Target, a DUF5335 family protein from Oceanospirillaceae: MADIPIPETEWQSFCEQFSRQHHGWLVSLHQLATAELESASPAALFAGEQPLQEVREGNHAEHAELIITVGEGRDETSFLIEDAIAVYSLRRNDAHRGLRIDNRGGTSTLLEFRVPAAPELLDGLAESER

Starting binder, a nanobody: QVQLVESGGGLVQPGGSLRLSCVASGFTFSDANMNWFRQAPGKEREFVAGVGPGGTLKYYADSVKGRFTVSRDDAKNTVYLQMNSLKPEDTGVYYCKREPSSSSSPLWGQGTQVTVSS

In silico complex, binder last:
């Protein structure tokens, strides 16, 4: 099944539901050129297996902005994805894998679940992946 | 030679602003993920803000979000940190860092002192 585009008019409600459903899930953030999504080119890693706190629309007056917050406590980090033009629900073999966010400048940011199995050694994180 | 050189630090009163610069040389700057860190006396070095290649992905520690803005100018091989609404807790040495990649190790600058005091 192909990745599912999320209409821009639905981004706010989608982000709210996505955040509630996946709070605390371990996610990784990668970025690469949109033209390279179908190639074997390596993506740059920006966050590795961090607990998801929130995905939301920003309040930027001039362009759409999406904000992804990962980590806990003092280590929380907010990623601002400026000039967002498309959001996709990522699919592989009908399994939901995360999000793809495209920027006007020709880059894509990937929020991905499941790089490792849920670490049963981390209380609460394995529970949040159900 | 590969290096990062920070500048723009100084003494400022609470509520004031400073703009830090970090000039890079000796590597392909436009491909690099560039971060700012800071270290206060007696504390661990902590992440402040970063900007990915192309400038469309910017990221901030919770303690500075809304007050600091990171940016880059690839034509000048420079990354900037605009610091507004400064607080005494922002005092420290600010370091520019090139994040590692599959083909490069991390690179640190020498640091620039920021002191926020009334």
């Amino acid at each position: 099944m192909a990745d599912i585009p999320i209409p821009e008019t639905e981004w706010q409600s989608f982000c709210e539901q996505f955040s509630r459903q996946h709070h605390g899930w371990l996610v990784s953030l990668h970025q690469l050129a949109t033209a390279e999504l179908e190639s074997a080119s390596p993506a740059a890693l920006f966050a590795g297996e961090q607990p998801l706190q929130e995905v939301r629309e920003g309040n930027h007056a001039e362009h759409a902005e999406l904000i992804i917050t990962v980590g806990e406590g003092r280590d929380e980090t907010s990623f601002l994805i400026e000039d967002a033009i498309a959001v996709y629900s990522l699919r592989r073999n009908d399994a939901h894998r995360g999000l793809r966010i495209d920027n006007r400048g020709g880059t894509s940011t990937l929020l991905e679940f499941r790089v490792p199995a849920a670490p049963e050694l981390l209380d609460g994180l394995a529970e949040s992946e159900r | 030679q590969v290096q990062l050189v920070e500048s723009g630090g100084g003494l400022v009163q609470p509520g004031g602003s400073l703009r830090l610069s970090c000039v890079a040389s000796g590597f392909t700057f436009s491909d690099a993920n560039m971060n700012w860190f800071r270290q206060a006396p007696g504390k661990e070095r902590e992440f402040v803000a970063g900007v990915g290649p192309g400038g469309t992905l910017k990221y901030y520690a919770d303690s500075v979000k809304g007050r600091f803005t990171v940016s880059r100018d690839d034509a000048k091989n420079t990354v900037y940190l605009q610091m507004n609404s400064l607080k005494p807790e922002d005092t420290g040495v600010y370091y520019c860092k090139r994040e590692p990649s599959s083909s490069s190790s991390p690179l640190w600058g020498q640091g620039t002192q920021v002191t926020v005091s009334s």

The site is mostly β-strand. The binder's CDR2 and the framework after it run alongside the target, making backbone hydrogen bonds to target E76, S78, L80 and E82, while binder side chains cover target F46 and F79. Numbering is sequential along each chain and follows no antibody scheme. Every structure and outcome here is computed, with nothing measured in a lab.

## Trial 1: Y59F

Binder Y59, in CDR2, rests against target F46, T77 and F79. Say we engineer Y59F into the binder. Gain, loss, or no real change in binding?

Prediction: A large loss. The variant cannot be placed reliably on the target. Only the hydroxyl is removed, so it appears to matter, though the contacts do not show why.

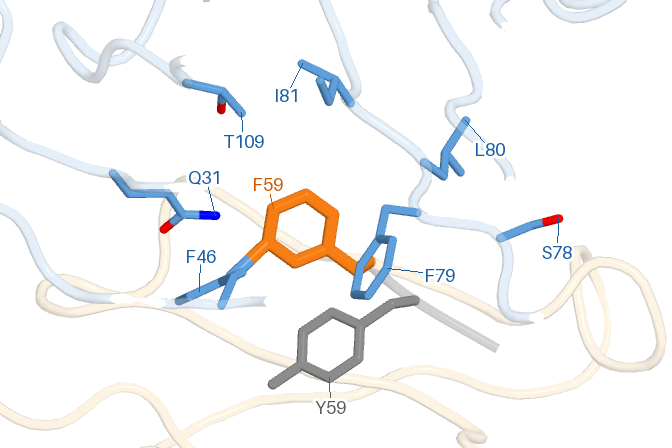
Y59F near target F46 and F79, with the old side chain gray, the new one orange and target residues blue. Each close-up shows one of several predicted models, with close polar atoms joined by dashes; the text follows the consensus of the predictions, so the two can differ.

## Trial 2: L57T

Binder L57, also in CDR2, nestles against target Q31, F46 and F79. Is binding impaired by L57T?

Prediction: Yes, severely. No dependable complex emerges. Threonine is shorter and more polar, and probably cannot cover the two aromatic rings as leucine does.

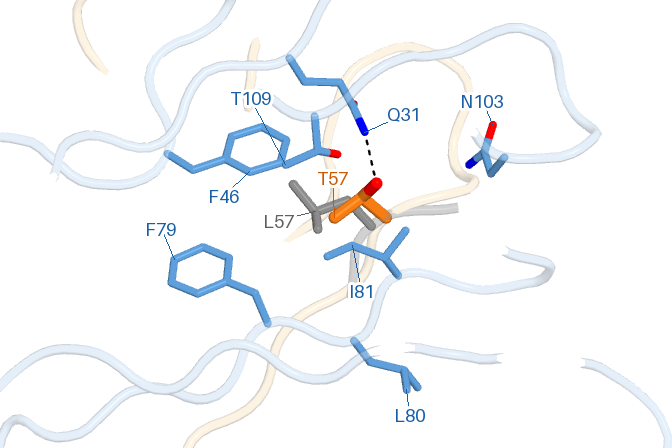
L57T beside target Q31, F46 and F79.

## Trial 3: Y59L

The binder still has Y59 against target F46, T77 and F79. Would you keep the Y59L variant or drop it?

Prediction: Drop it; modelled binding suffers badly. The binder's placement becomes uncertain. A hydrophobic side chain alone seems insufficient here.

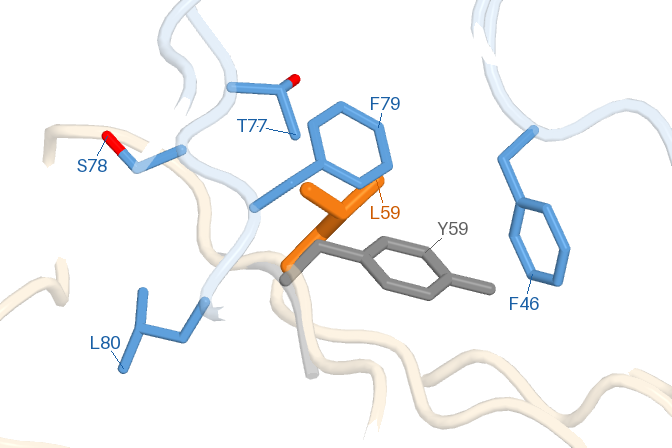
Y59L, overlaid on the earlier design's pose, near target F46, T77 and F79.

## Trial 4: T56N

Binder T56, in CDR2, pairs its backbone with target E82, touches N103 and hydrogen-bonds to T107. Quick check on T56N: gain, loss, or wash?

Prediction: Gain, and T56N is carried forward. N56 keeps the E82 and N103 contacts but loses the bond to T107. Elsewhere, binder E46 gains a salt bridge to target R74. The local contacts do not explain the improvement; asparagine may better suit the shape of the loop.

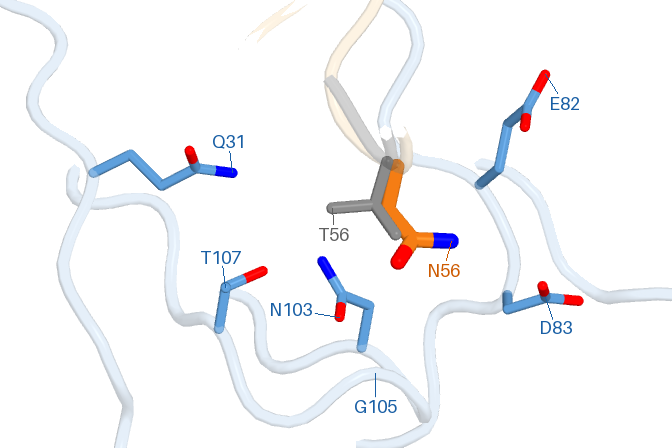
T56N among target E82, N103 and T107.

## Trial 5: N56G

In the best design so far, N56 meets target E82 and N103. What is the expected affinity change for N56G?

Prediction: A large decrease. The complex is no longer well defined. Glycine could still make the backbone bond, so added flexibility or lost packing against target N103 is the likelier cause.

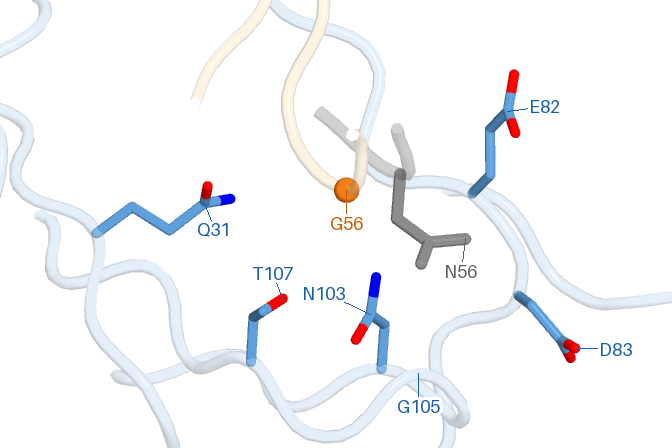
N56G near target E82, D83 and N103.

## Trial 6: G55R

Binder G55, in CDR2, only grazes target E82. Say we introduce G55R. Gain, loss, or no real change in binding?

Prediction: A large loss. R55 also just grazes E82, forming no salt bridge despite the opposite charge. The contacts leave the loss unexplained, but the loop may need backbone angles that glycine adopts most easily.

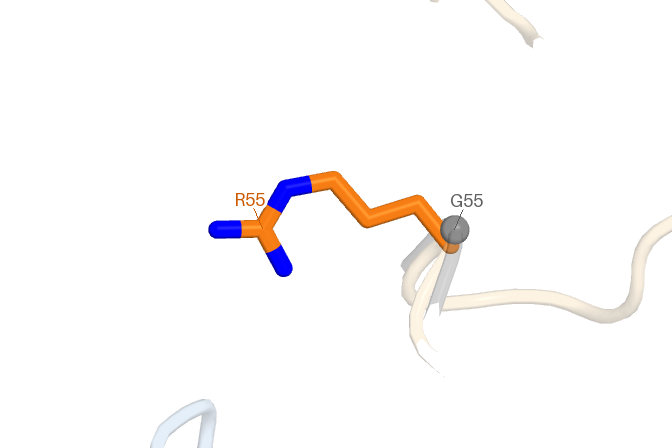
G55R, with no target residue near enough to be drawn.

## Trial 7: Y59F alongside N56

With N56 in place, binder Y59 lies against target F46 and F79. Is binding impaired by Y59F in this setting?

Prediction: Yes, heavily. Again no reliable placement is found. The same result in two backgrounds strengthens the inference that the hydroxyl matters.

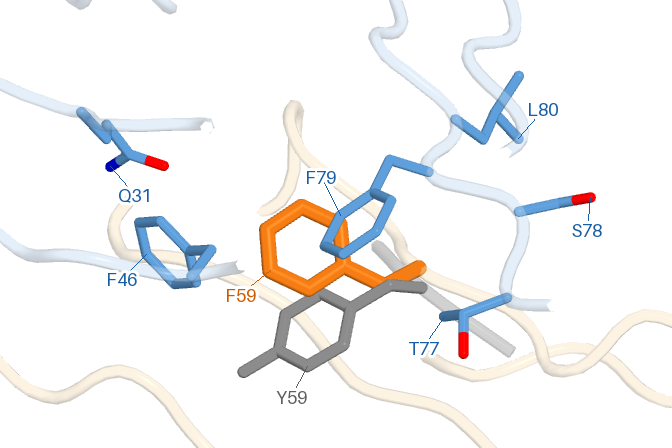
Y59F beside target F46, T77 and F79.

## Trial 8: L57S

Binder L57 still contacts target Q31, F46 and F79. Would you keep the L57S variant or drop it?

Prediction: Drop it; computed binding falls sharply. The variant has no convincing bound position. Like threonine, small polar serine probably leaves the aromatic patch poorly covered.

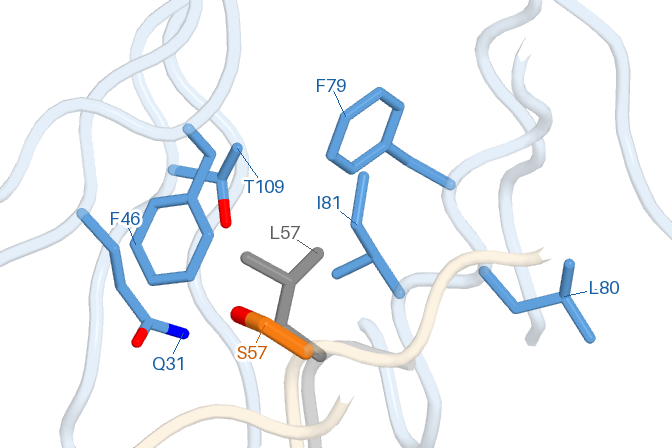
L57S, overlaid on the earlier design's pose, near target Q31, F46 and F79.

## Trial 9: G52R+Y59W

In the binder's CDR2, G52 brushes target F46, while Y59 presses against F46 and F79. Quick check on G52R+Y59W: gain, loss, or wash?

Prediction: A large loss. The structure is too uncertain to read new contacts. Both changes add bulk near target F46 and may crowd it, but neither can be blamed individually.

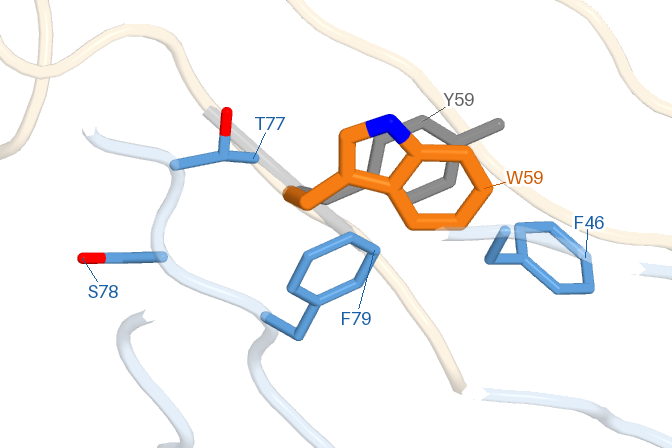
Y59W, overlaid on the earlier design's pose, near target F46 and F79.

## Trial 10: N33V

Binder N33 reaches from CDR1 to lie against target F46. What is the expected affinity change for N33V?

Prediction: A decrease. V33 still meets F46. Elsewhere, binder N56 gains a hydrogen bond to target D83, and binder E46 loses its salt bridge to target R74. The cause is unclear, but a more hydrophobic neighbour for an aromatic ring is not automatically better.

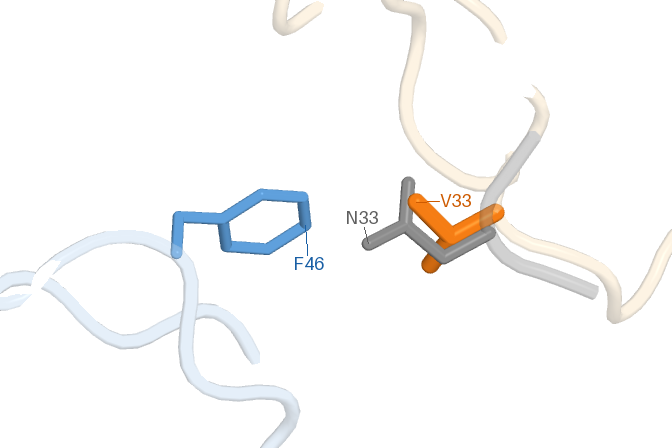
N33V next to target F46.

## Trial 11: L57H

Binder L57 sits against target Q31, F46 and F79. Say we build in L57H. Gain, loss, or no real change in binding?

Prediction: A large loss. No trustworthy complex results. Histidine offers bulk but is flat and polar. Together with threonine and serine, it suggests that the patch needs leucine's nonpolar character and shape.

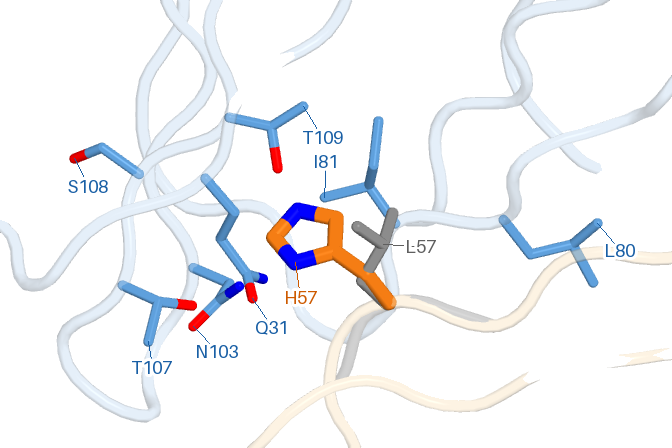
L57H, overlaid on the earlier design's pose, near target Q31, I81 and T109.

## Trial 12: P53I+K58R

In the binder's CDR2, P53 lightly touches target Q31 and F46. Binder K58 pairs its backbone with target L80 and lies against E82, forming a salt bridge. Is binding impaired by P53I+K58R?

Prediction: Not at all; modelled binding is enhanced, and both changes are carried forward. I53 skims target Q31 and T107. R58 keeps the backbone bond and salt bridge, though not the packing against E82. Binder E46 loses its bridge to target R74, so that bridge seems dispensable. Replacing proline may relax the loop, or arginine may suit E82 better; this trial cannot separate the two.

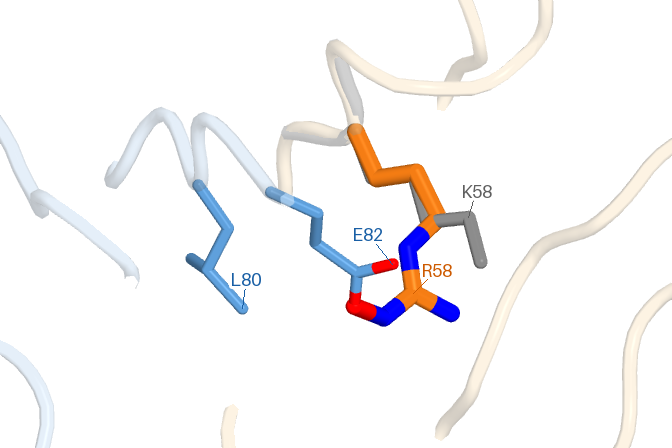
K58R beside target L80 and E82.

## Trial 13: G52A

Binder G52 now makes only glancing contact with target Q31 and F46. Would you keep the G52A variant or drop it?

Prediction: Keep it; computed binding improves, and G52A joins the best design so far. A52 settles against target F46. Binder I53 gains a backbone hydrogen bond to target Q31, and binder R58 now lies against target E82. The added methyl probably fills a small gap and steadies the loop.

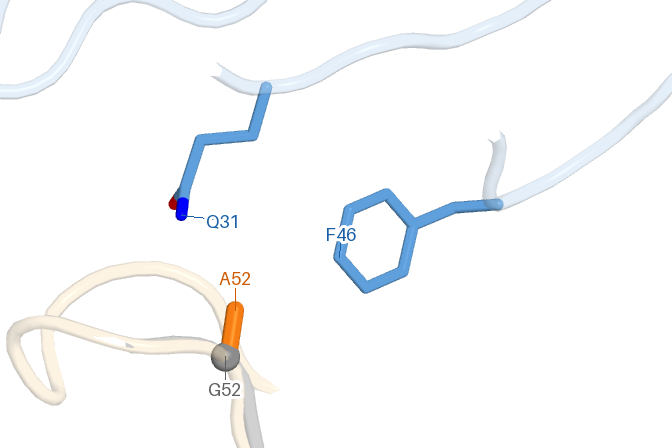
G52A next to target Q31 and F46.

## Trial 14: R58T

Binder R58 has a backbone bond to target L80, plus packing and a salt bridge with E82. Quick check on R58T: gain, loss, or wash?

Prediction: A large loss. The binder has no reliable position on the target. Threonine is short and neutral, while lysine and arginine both support the modelled interface, so a positive charge that reaches E82 probably matters.

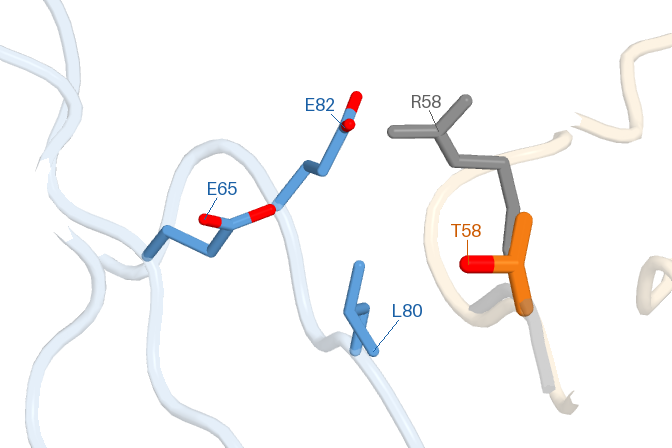
R58T, overlaid on the earlier design's pose, near target E65, L80 and E82.

## Trial 15: A52T+L57N

Binder A52 rests on target F46, and binder L57 on target Q31, F46 and F79. What is the expected affinity change for A52T+L57N?

Prediction: A large decrease. New contacts cannot be assigned with confidence. The result fits the other polar replacements of L57, but T52 may also crowd target F46, and the two effects are not isolated.

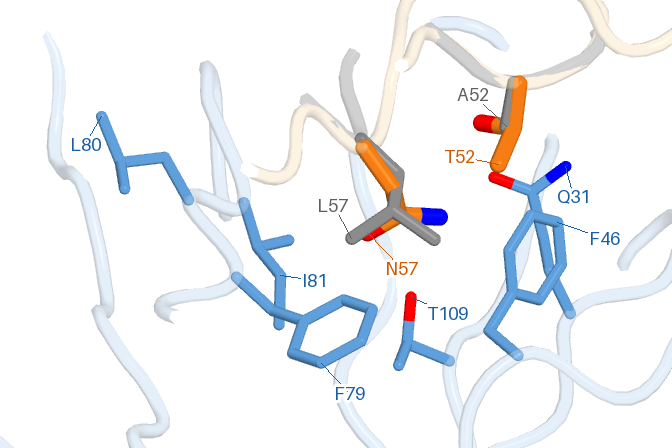
A52T+L57N, overlaid on the earlier design's pose, near target Q31, F46 and F79.

## The design and its target

The best design overall carries G52A+P53I+T56N+K58R. It has a confidently modelled interface and is predicted to bind far better than the start.

Its sequence: QVQLVESGGGLVQPGGSLRLSCVASGFTFSDANMNWFRQAPGKEREFVAGVAIGGNLRYYADSVKGRFTVSRDDAKNTVYLQMNSLKPEDTGVYYCKREPSSSSSPLWGQGTQVTVSS

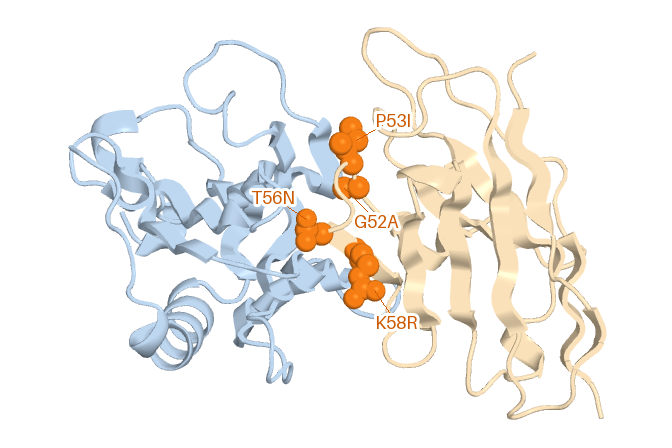
The whole final complex, with the target pale blue, the binder pale orange and side chains that differ from the start as orange spheres.

The predictions favor a binder whose backbone at positions 56, 58, 60 and 62 pairs with target E82, L80, S78 and E76, respectively. Framework residues Y60, D62 and K65 contact this stretch, but their side-chain preferences are untested.

Over target F46 and F79, they favor leucine at binder position 57 and tyrosine, with its hydroxyl, at 59. A small alanine at 52 and asparagine at 33 complete the cover of F46. Near target E82, they favor glycine at 55, asparagine at 56 and a long, positive side chain at 58. The gain from binder I53 and R58 is shown only for the pair.

They disfavor polar residues at 57, phenylalanine or leucine at 59, glycine at 56, arginine at 55, threonine at 58 and, less strongly, valine at 33. Tryptophan at 59 and residues larger than alanine at 52 remain suspect, having appeared only in paired changes.